# Side-chain replacements in a nanobody against a DUF3253 protein

The target was a DUF3253 domain-containing protein from Alphaproteobacteria.

Target sequence: MSAEEAAILALIDTSHKGRTIDPTQVARAVYQGDQPDGWRRCLPAVRQAAIHLARTGQISIYRKGKPIDPNGFKGVYRLGKPVAMPDIQGAEPDADDGER

Starting nanobody, numbered sequentially along the chain: EVQLVESGGGLVQPGGSLRLSCAASGFTIRNAVIGWFRQAPGQEREFVAAILVSGGITDYSDSAEGRFTISRDNAKNTVYLQMNSLKPEDTGVYFCARASGYRIRGPYDVWGQGTQVTVSS

Predicted complex (target, then binder):
Amino acid sequence: MSAEEAAILALIDTSHKGRTIDPTQVARAVYQGDQPDGWRRCLPAVRQAAIHLARTGQISIYRKGKPIDPNGFKGVYRLGKPVAMPDIQGAEPDADDGER
Amino acid sequence: EVQLVESGGGLVQPGGSLRLSCAASGFTIRNAVIGWFRQAPGQEREFVAAILVSGGITDYSDSAEGRFTISRDNAKNTVYLQMNSLKPEDTGVYFCARASGYRIRGPYDVWGQGTQVTVSS
Repeated sequence: MSAEEAAILALIDTSHKGRTIDPTQVARAVYQGDQPDGWRRCLPAVRQAAIHLARTGQISIYRKGKPIDPNGFKGVYRLGKPVAMPDIQGAEPDADDGER
Repeated sequence: EVQLVESGGGLVQPGGSLRLSCAASGFTIRNAVIGWFRQAPGQEREFVAAILVSGGITDYSDSAEGRFTISRDNAKNTVYLQMNSLKPEDTGVYFCARASGYRIRGPYDVWGQGTQVTVSS
């Protein structure tokens, strides 16, 4: 578990609002230097941590208030609690989807 | 072995202040979530505040927000709870604990023995 992953999990779990968080909050939390905008250098690692956590179902990545595919997205994003699919409880389709 | 030891409790009048300390041994707090809980007589333990130490990320219960401040000193391997504007309903045994993961609301798996805080006239 990286420092970036730990910070993401802690921030989304705080009791404020229950809304999505900005990746810059994560970068600022993990940055250990003293340069005024040095936290920007942490943003690539924050993005990779967010993708990893989203792929394992621990968070969701959001754009414009909606969850997005963590694979191959571009541009501005936010982080939040994982979204349960609105869905088909008790009748989960056992579709033939093959091995990936 | 892994231990947490609370200190700084005592008797204080309403409106007073206390600072609690949670000293850790057997692990570094730098990579941990440390929380404070309290238990009044006849009640369940309740969450008060927690911090992910490495990032300084904090959260508070509604009753603590605005009155209590959690902080850390990595060099002393210690987390603090500064309690201001104390009220009789803050009376109880205060425990610190380490979370088993990085979720700030828990679960928590290592507990101290507690320190008594009494707010009374």

All structures and binding outcomes described here were computed rather than measured.

## 1. R103→Y + I104→T + G106→Q

The first step changed the binder's CDR3, where R103 lay against target D13, I104 touched target D13 and T14, and G106 grazed D13. Predicted affinity was far lower, so the starting design remained the baseline. No reliable complex emerged to show which replacement was responsible.

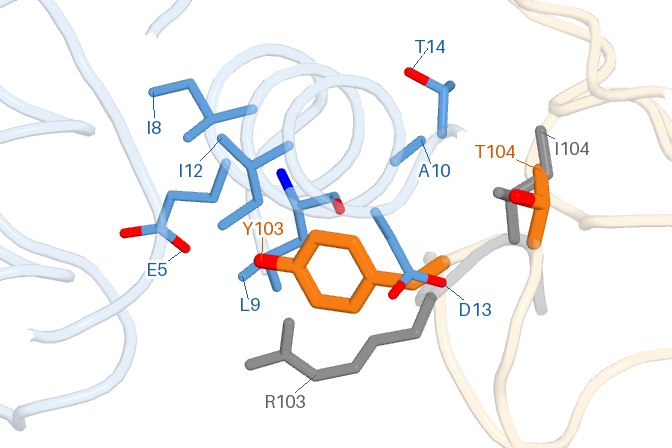
R103→Y and I104→T overlaid on the baseline pose near target D13 and T14, with old side chains gray, new ones orange and target residues blue. Here and below, any dashes link polar atoms that lie close in one sampled model; the text counts only contacts that most of the models share.

## 2. G55→F

In CDR2, binder G55 only brushed target A29. The variant outperformed the baseline in silico by a wide margin and was carried forward. The new ring packed against target A3 and V30, probably burying nonpolar surface that glycine could not reach. Elsewhere, binder R103 gained a salt bridge to target D13, while binder L52 lost contact with target A7.

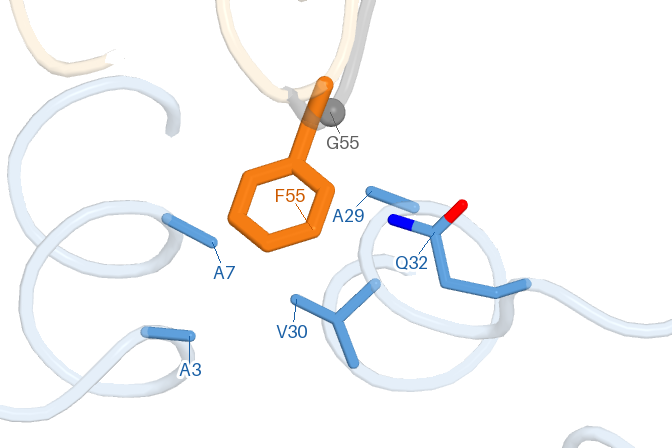
G55→F beside target A3, A7, A29 and V30.

## 3. A99→G + R103→G + I104→F

Binder A99 had no persistent contact, R103 lay along target L9 and I12 while pairing with D13, and I104 touched target A10, D13 and T14. Together the replacements gave much lower predicted affinity. F104 kept the backbone hydrogen bond to target D13, but G103 hardly reached L9 or D13. Losing arginine's packing and charge was a plausible cause, though it was not tested alone.

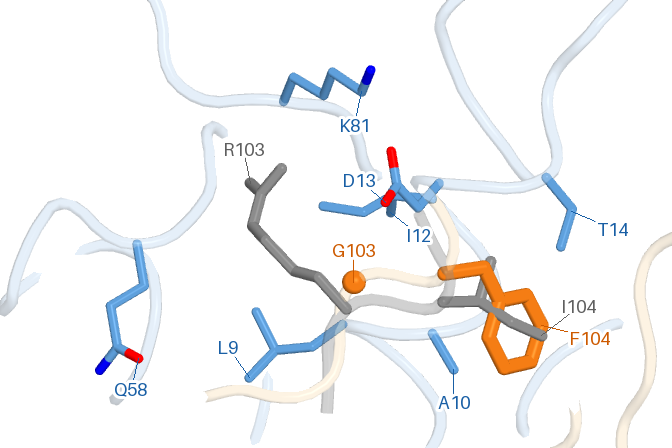
I104→F and R103→G near target L9, I12, D13 and T14.

## 4. L52→R + I57→R + Y102→W

Binder L52 contacted target A6 and A10, I57 met target A7, L11 and A29, and Y102 covered target M1, A6 and L9. This variant underperformed severely in silico and could not be placed with confidence. Two arginines may have been costly on a surface that offered them no charge partner.

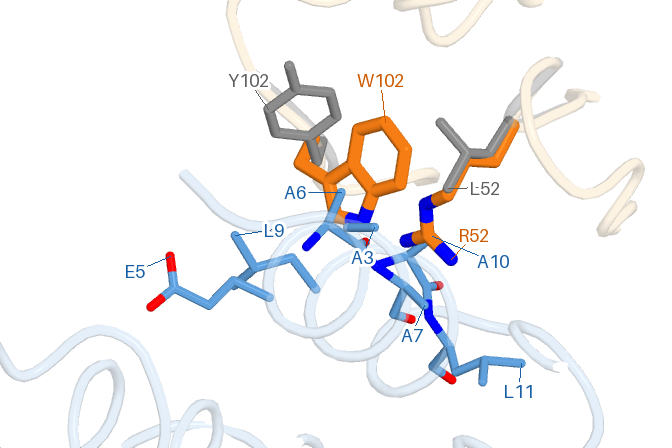
Y102→W and L52→R overlaid on the baseline pose near target A6, L9 and A10.

## 5. L52→A + D59→N + R103→S

In the baseline, binder L52 rested on target A6 and A10, D59 on target T14, and R103 on target L9, I12 and D13. Predicted affinity came out far lower. The binding geometry was uncertain, but shortening two side chains would be expected to remove both packing and the salt bridge.

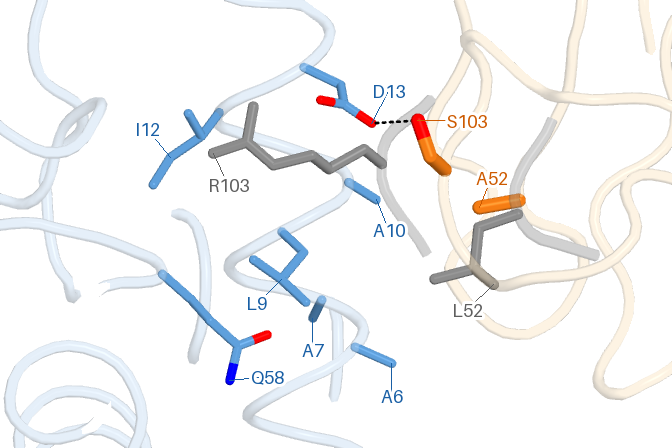
R103→S and L52→A with target A6, A10, I12 and D13.

## 6. T58→I + I104→L + R105→Y

Binder T58 skimmed target T14, I104 touched target A10, D13 and T14, and R105 lay against D13. Predicted affinity was higher, and all three replacements entered the baseline.

The contacts changed little. I58 remained marginal, L104 no longer packed against target T14, and both L104 and Y105 retained backbone hydrogen bonds to target D13. Leucine or tyrosine may have fitted the helix more comfortably, but the contacts did not explain the gain.

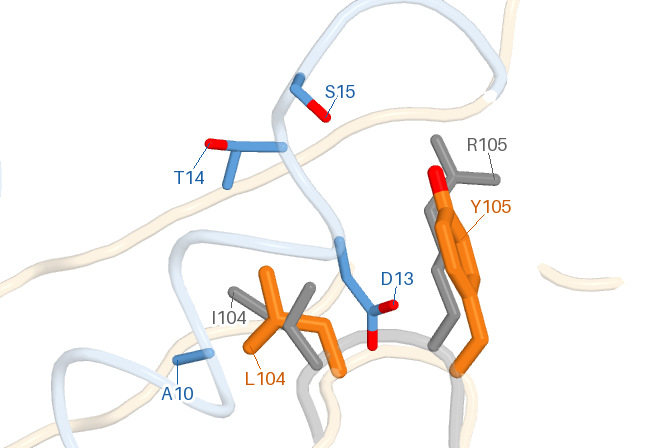
I104→L and R105→Y beside target A10, D13 and T14.

## 7. F55→V + R103→Y + L104→D

Binder F55 now covered target A3, A7 and V30, R103 paired with target D13, and L104 touched target A10 and D13. The combination greatly underperformed the baseline in silico, with no dependable pose. Valine probably covered less surface, while aspartate would have brought a negative charge near target D13 just as its positive partner was removed.

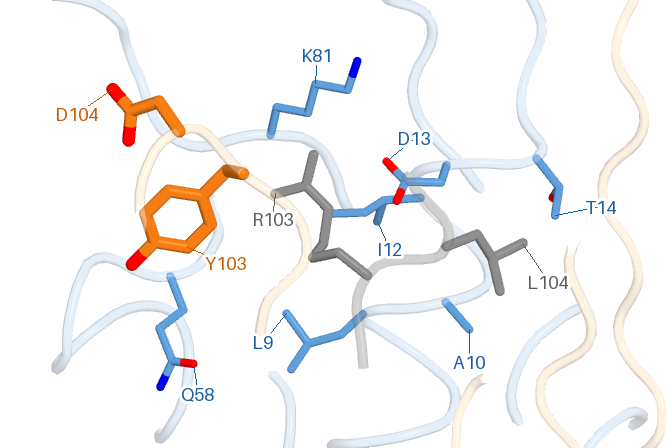
R103→Y and L104→D overlaid on the baseline pose near target A10, I12 and D13.

## 8. L52→K + Y102→F + L104→F

All three binder residues met target A10: L52 and L104 through packing, and Y102 through a hydrogen bond between backbones. Much lower predicted affinity followed. The complex was poorly defined; lysine's charge may have been unwelcome among the target's alanines, although the other replacements could also have contributed.

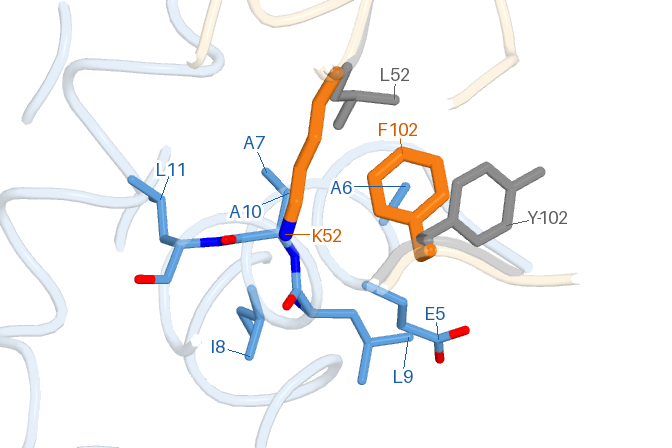
Y102→F and L52→K overlaid on the baseline pose near target A6, L9 and A10.

## 9. L52→F + I58→F + L104→I

Binder L52 sat against target A6 and A10, I58 grazed target T14, and L104 contacted target A10 and D13. In silico, the variant underperformed by a large margin. Each new residue kept its predecessor's partners, leaving the loss unexplained by contacts. Side-chain shape may have mattered, since all three positions stayed hydrophobic.

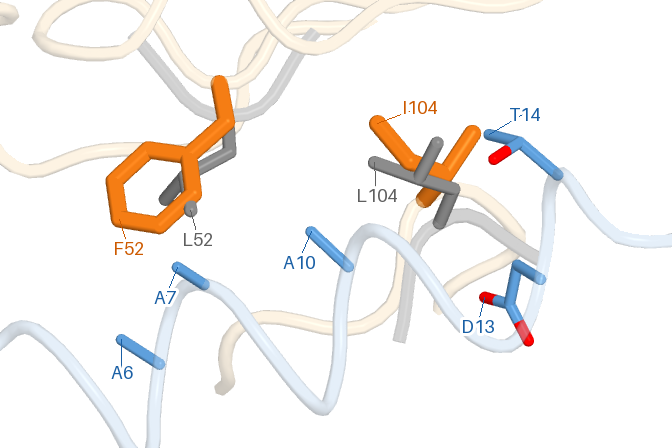
L104→I and L52→F with target A6, A10 and D13.

## 10. L52→W + F55→M + D59→N

This step altered the binder's CDR2, where L52 touched target A6 and A10, F55 touched target A3, A7 and V30, and D59 touched target T14. Predicted affinity was far lower than for the baseline. No trustworthy pose was obtained, though tryptophan might have been too bulky to sit against the helix.

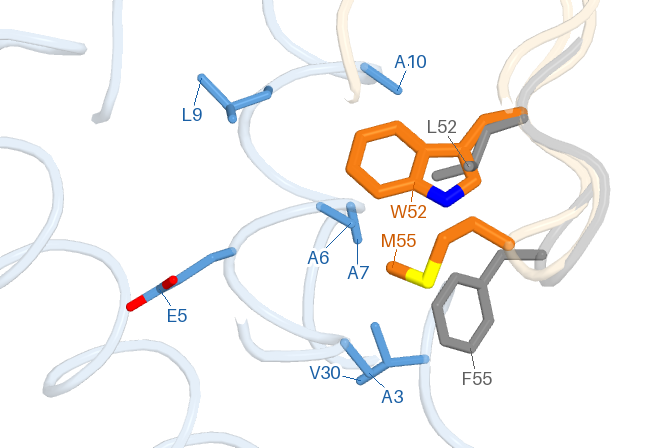
F55→M and L52→W overlaid on the baseline pose near target A3, A6, A10 and V30.

## 11. I58→F + R103→N + Y105→N

Binder I58 lay at the edge of target T14, R103 spanned target L9, I12 and D13, and Y105 leaned on D13. The result was a much lower predicted affinity. F58 stayed peripheral, while N103 hydrogen-bonded to the backbone of target L9 and N105 to target D13. These new bonds apparently failed to repay the lost salt bridge and packing, perhaps because they competed with water.

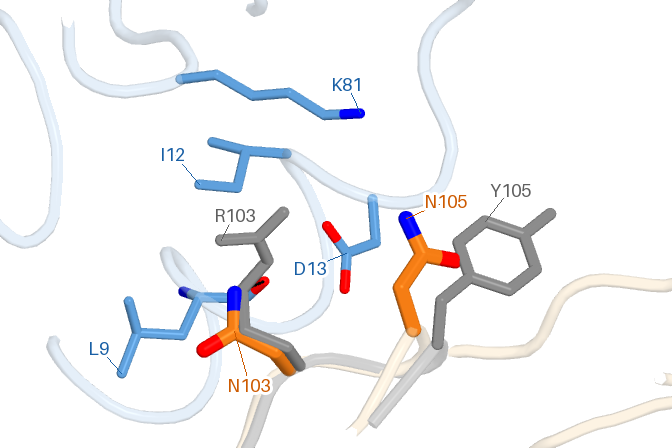
R103→N and Y105→N near target L9, I12 and D13.

## 12. L104→Y

Binder L104 packed against target A10 and D13, with a backbone hydrogen bond to the latter. Tyrosine strongly underperformed leucine in silico. It preserved those contacts, but binder Y102 lost its backbone bond to target A10, and binder R103 drew away from target I12. The larger ring probably disturbed how the neighbouring residues sat on the helix.

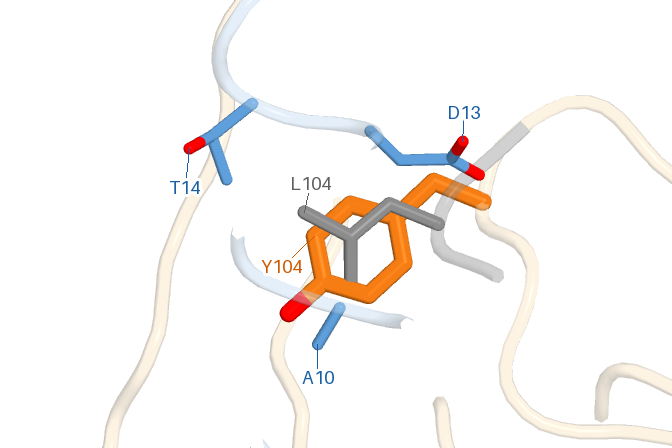
L104→Y beside target A10, D13 and T14.

## 13. A32→K + S54→V + D59→H

Of these binder residues, only D59 had a consistent partner, target T14. The variant outperformed the baseline in silico and took its place. H59 also rested on T14, while K32 and V54 made no lasting contact. Histidine's ring may have suited threonine better than a carboxylate did, but indirect effects of the other two replacements could not be excluded.

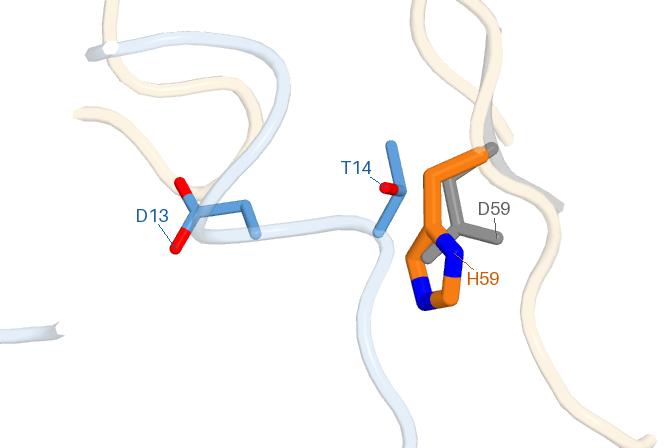
D59→H next to target D13 and T14.

## 14. F55→I + Y102→H + Y105→R

Three aromatic binder residues were replaced: F55 over target A3, A7, A29 and V30, Y102 over target M1, A6 and L9, and Y105 beside target D13. Predicted affinity was sharply lower. Reduced nonpolar coverage was a possible reason, but the pose was too uncertain to confirm it.

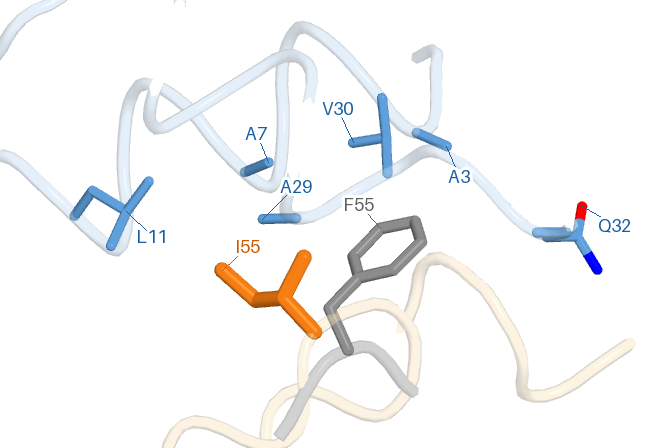
F55→I with target A3, A7, A29 and V30.

## 15. F55→M + H59→S + R103→K

Binder F55 bridged two target helices, H59 touched target T14, and R103 formed the salt bridge to target D13. This design underperformed heavily in silico. The binder shifted, leaving M55 on target A7 alone, S59 without a stable partner and K103 scarcely reaching target D13. In this combination, retaining a positive charge at position 103 was apparently not enough to hold the salt bridge.

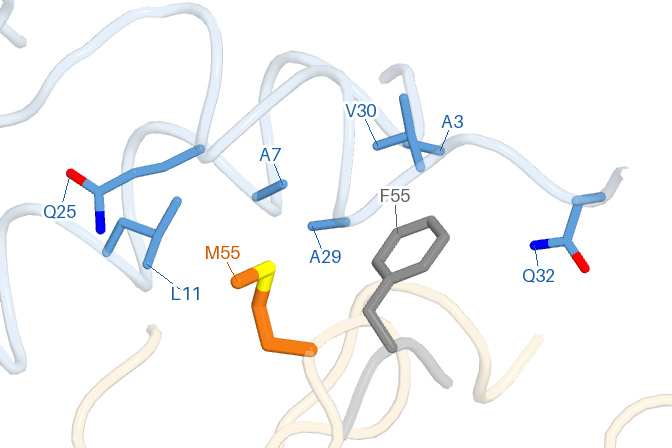
F55→M near target A3, A7, A29 and V30.

## 16. V54→S + L104→I + Y105→R

This step restored three starting residues. Binder V54 had no regular contact, L104 met target A10 and D13, and Y105 met D13. The reversions gave far lower predicted affinity.

S54 brushed target Q32, and I104 lost packing against target D13 while keeping its backbone bond. R105 gained a salt bridge to D13 but approached target K81, so repulsion and poorer packing may have outweighed the new attraction. The outcome agreed with step 6, again without separating positions 104 and 105.

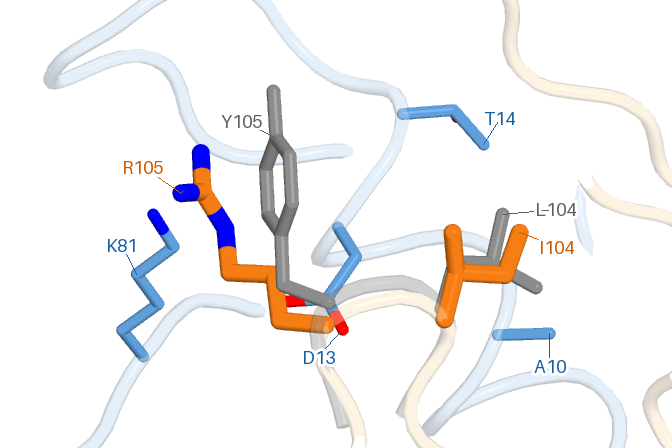
L104→I and Y105→R with target A10, D13 and K81.

## 17. I57→L

Binder I57 nestled among target A7, A10, L11 and A29. With leucine there, predicted affinity was much lower, and no convincing complex was found. The two residues are isomers, so the site probably depended on shape, favoring isoleucine's branch close to the backbone.

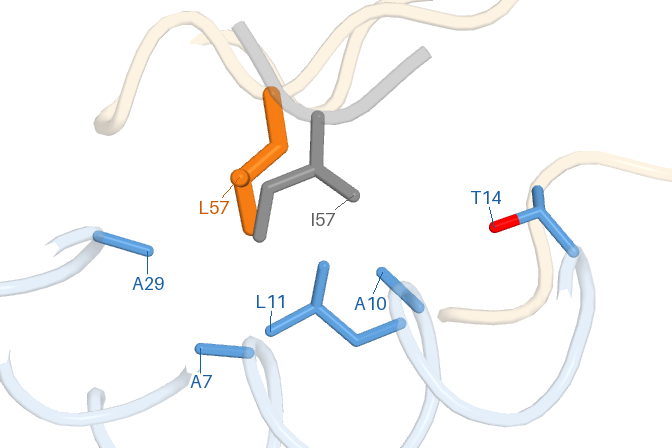
I57→L among target A7, A10, L11 and A29.

## 18. F55→W + I57→F + R103→Q

Binder F55 and I57 shared the patch around target A7 and A29, while R103 engaged target L9, I12 and D13. The baseline far outperformed this variant in silico. Its placement was unresolved; larger rings may have crowded the patch, and glutamine could not have supplied a salt bridge.

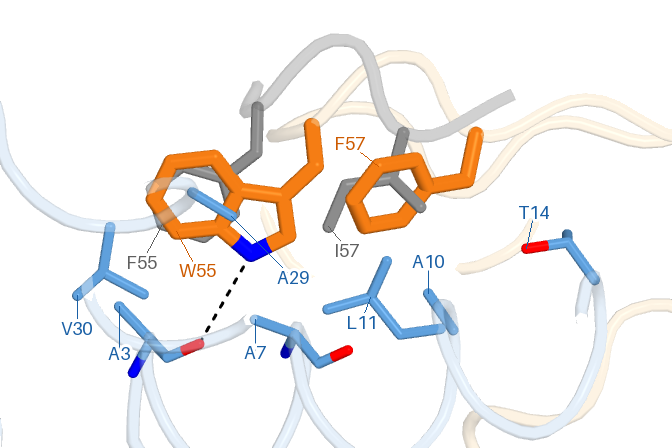
F55→W and I57→F near target A7, L11, A29 and V30.

## 19. N31→F + F55→I + Y105→R

Binder N31, in CDR1, had no sustained contact, whereas F55 covered target A3, A7, A29 and V30 and Y105 adjoined target D13. Predicted affinity proved far lower, and the baseline was retained. No reliable contacts could be assigned, but the two aromatic losses shared with step 14 suggested a common cause.

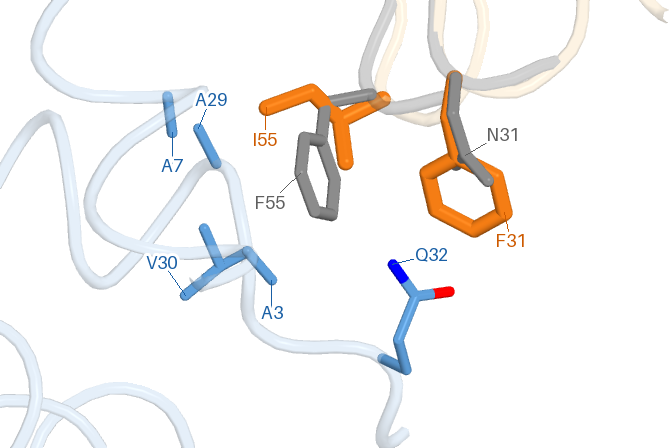
F55→I and N31→F overlaid on the baseline pose near target A3, A7, A29 and V30.

## The resulting design and what the predictions favored

The best design came from step 13 and had far higher predicted affinity than the starting nanobody, with a confidently modelled interface. It carried A32→K + S54→V + G55→F + T58→I + D59→H + I104→L + R105→Y.

Final sequence: EVQLVESGGGLVQPGGSLRLSCAASGFTIRNKVIGWFRQAPGQEREFVAAILVVFGIIHYSDSAEGRFTISRDNAKNTVYLQMNSLKPEDTGVYFCARASGYRLYGPYDVWGQGTQVTVSS

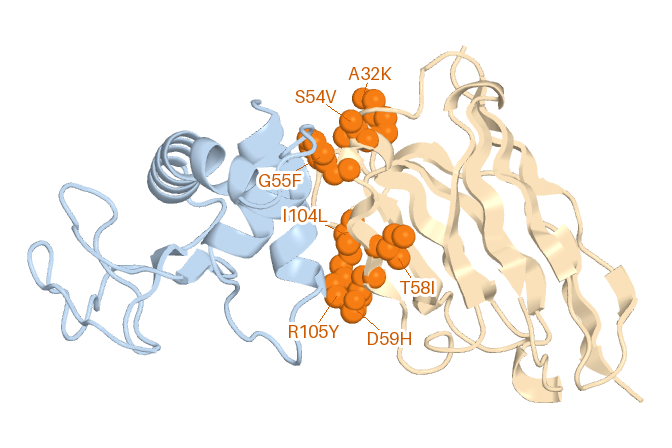
The final complex, with the target pale blue, the binder pale orange and side chains that differ from the start as orange spheres.

The predictions favored closely fitted nonpolar side chains in CDR2, facing the target's alanine-rich helices. Binder F55, over target A3, A7, A29 and V30, was the only replacement shown to help by itself. Position 57 favored isoleucine even over leucine. Binder L52 covered target A6 and A10, and every variant with a charged, smaller or aromatic residue there fared worse, though always alongside other replacements. Binder H59 lay against target T14, but its individual value remained unknown, as did that of K32, V54 and I58.

In CDR3, the favored arrangement placed Y102 over target M1, A6 and L9 with a backbone bond to A10, then gathered three residues around target D13. Binder R103 supplied a long side chain and a salt bridge, while the aliphatic L104 and aromatic Y105 added packing and backbone hydrogen bonds.

The clearest replacements to avoid were leucine at binder position 57 and tyrosine at 104. Combined replacements also argued against putting charges on the nonpolar patch or giving up F55 or R103. Overall, the predictions favored preserving side-chain fit and the CDR3 backbone bonds over trading packing for additional polar contacts.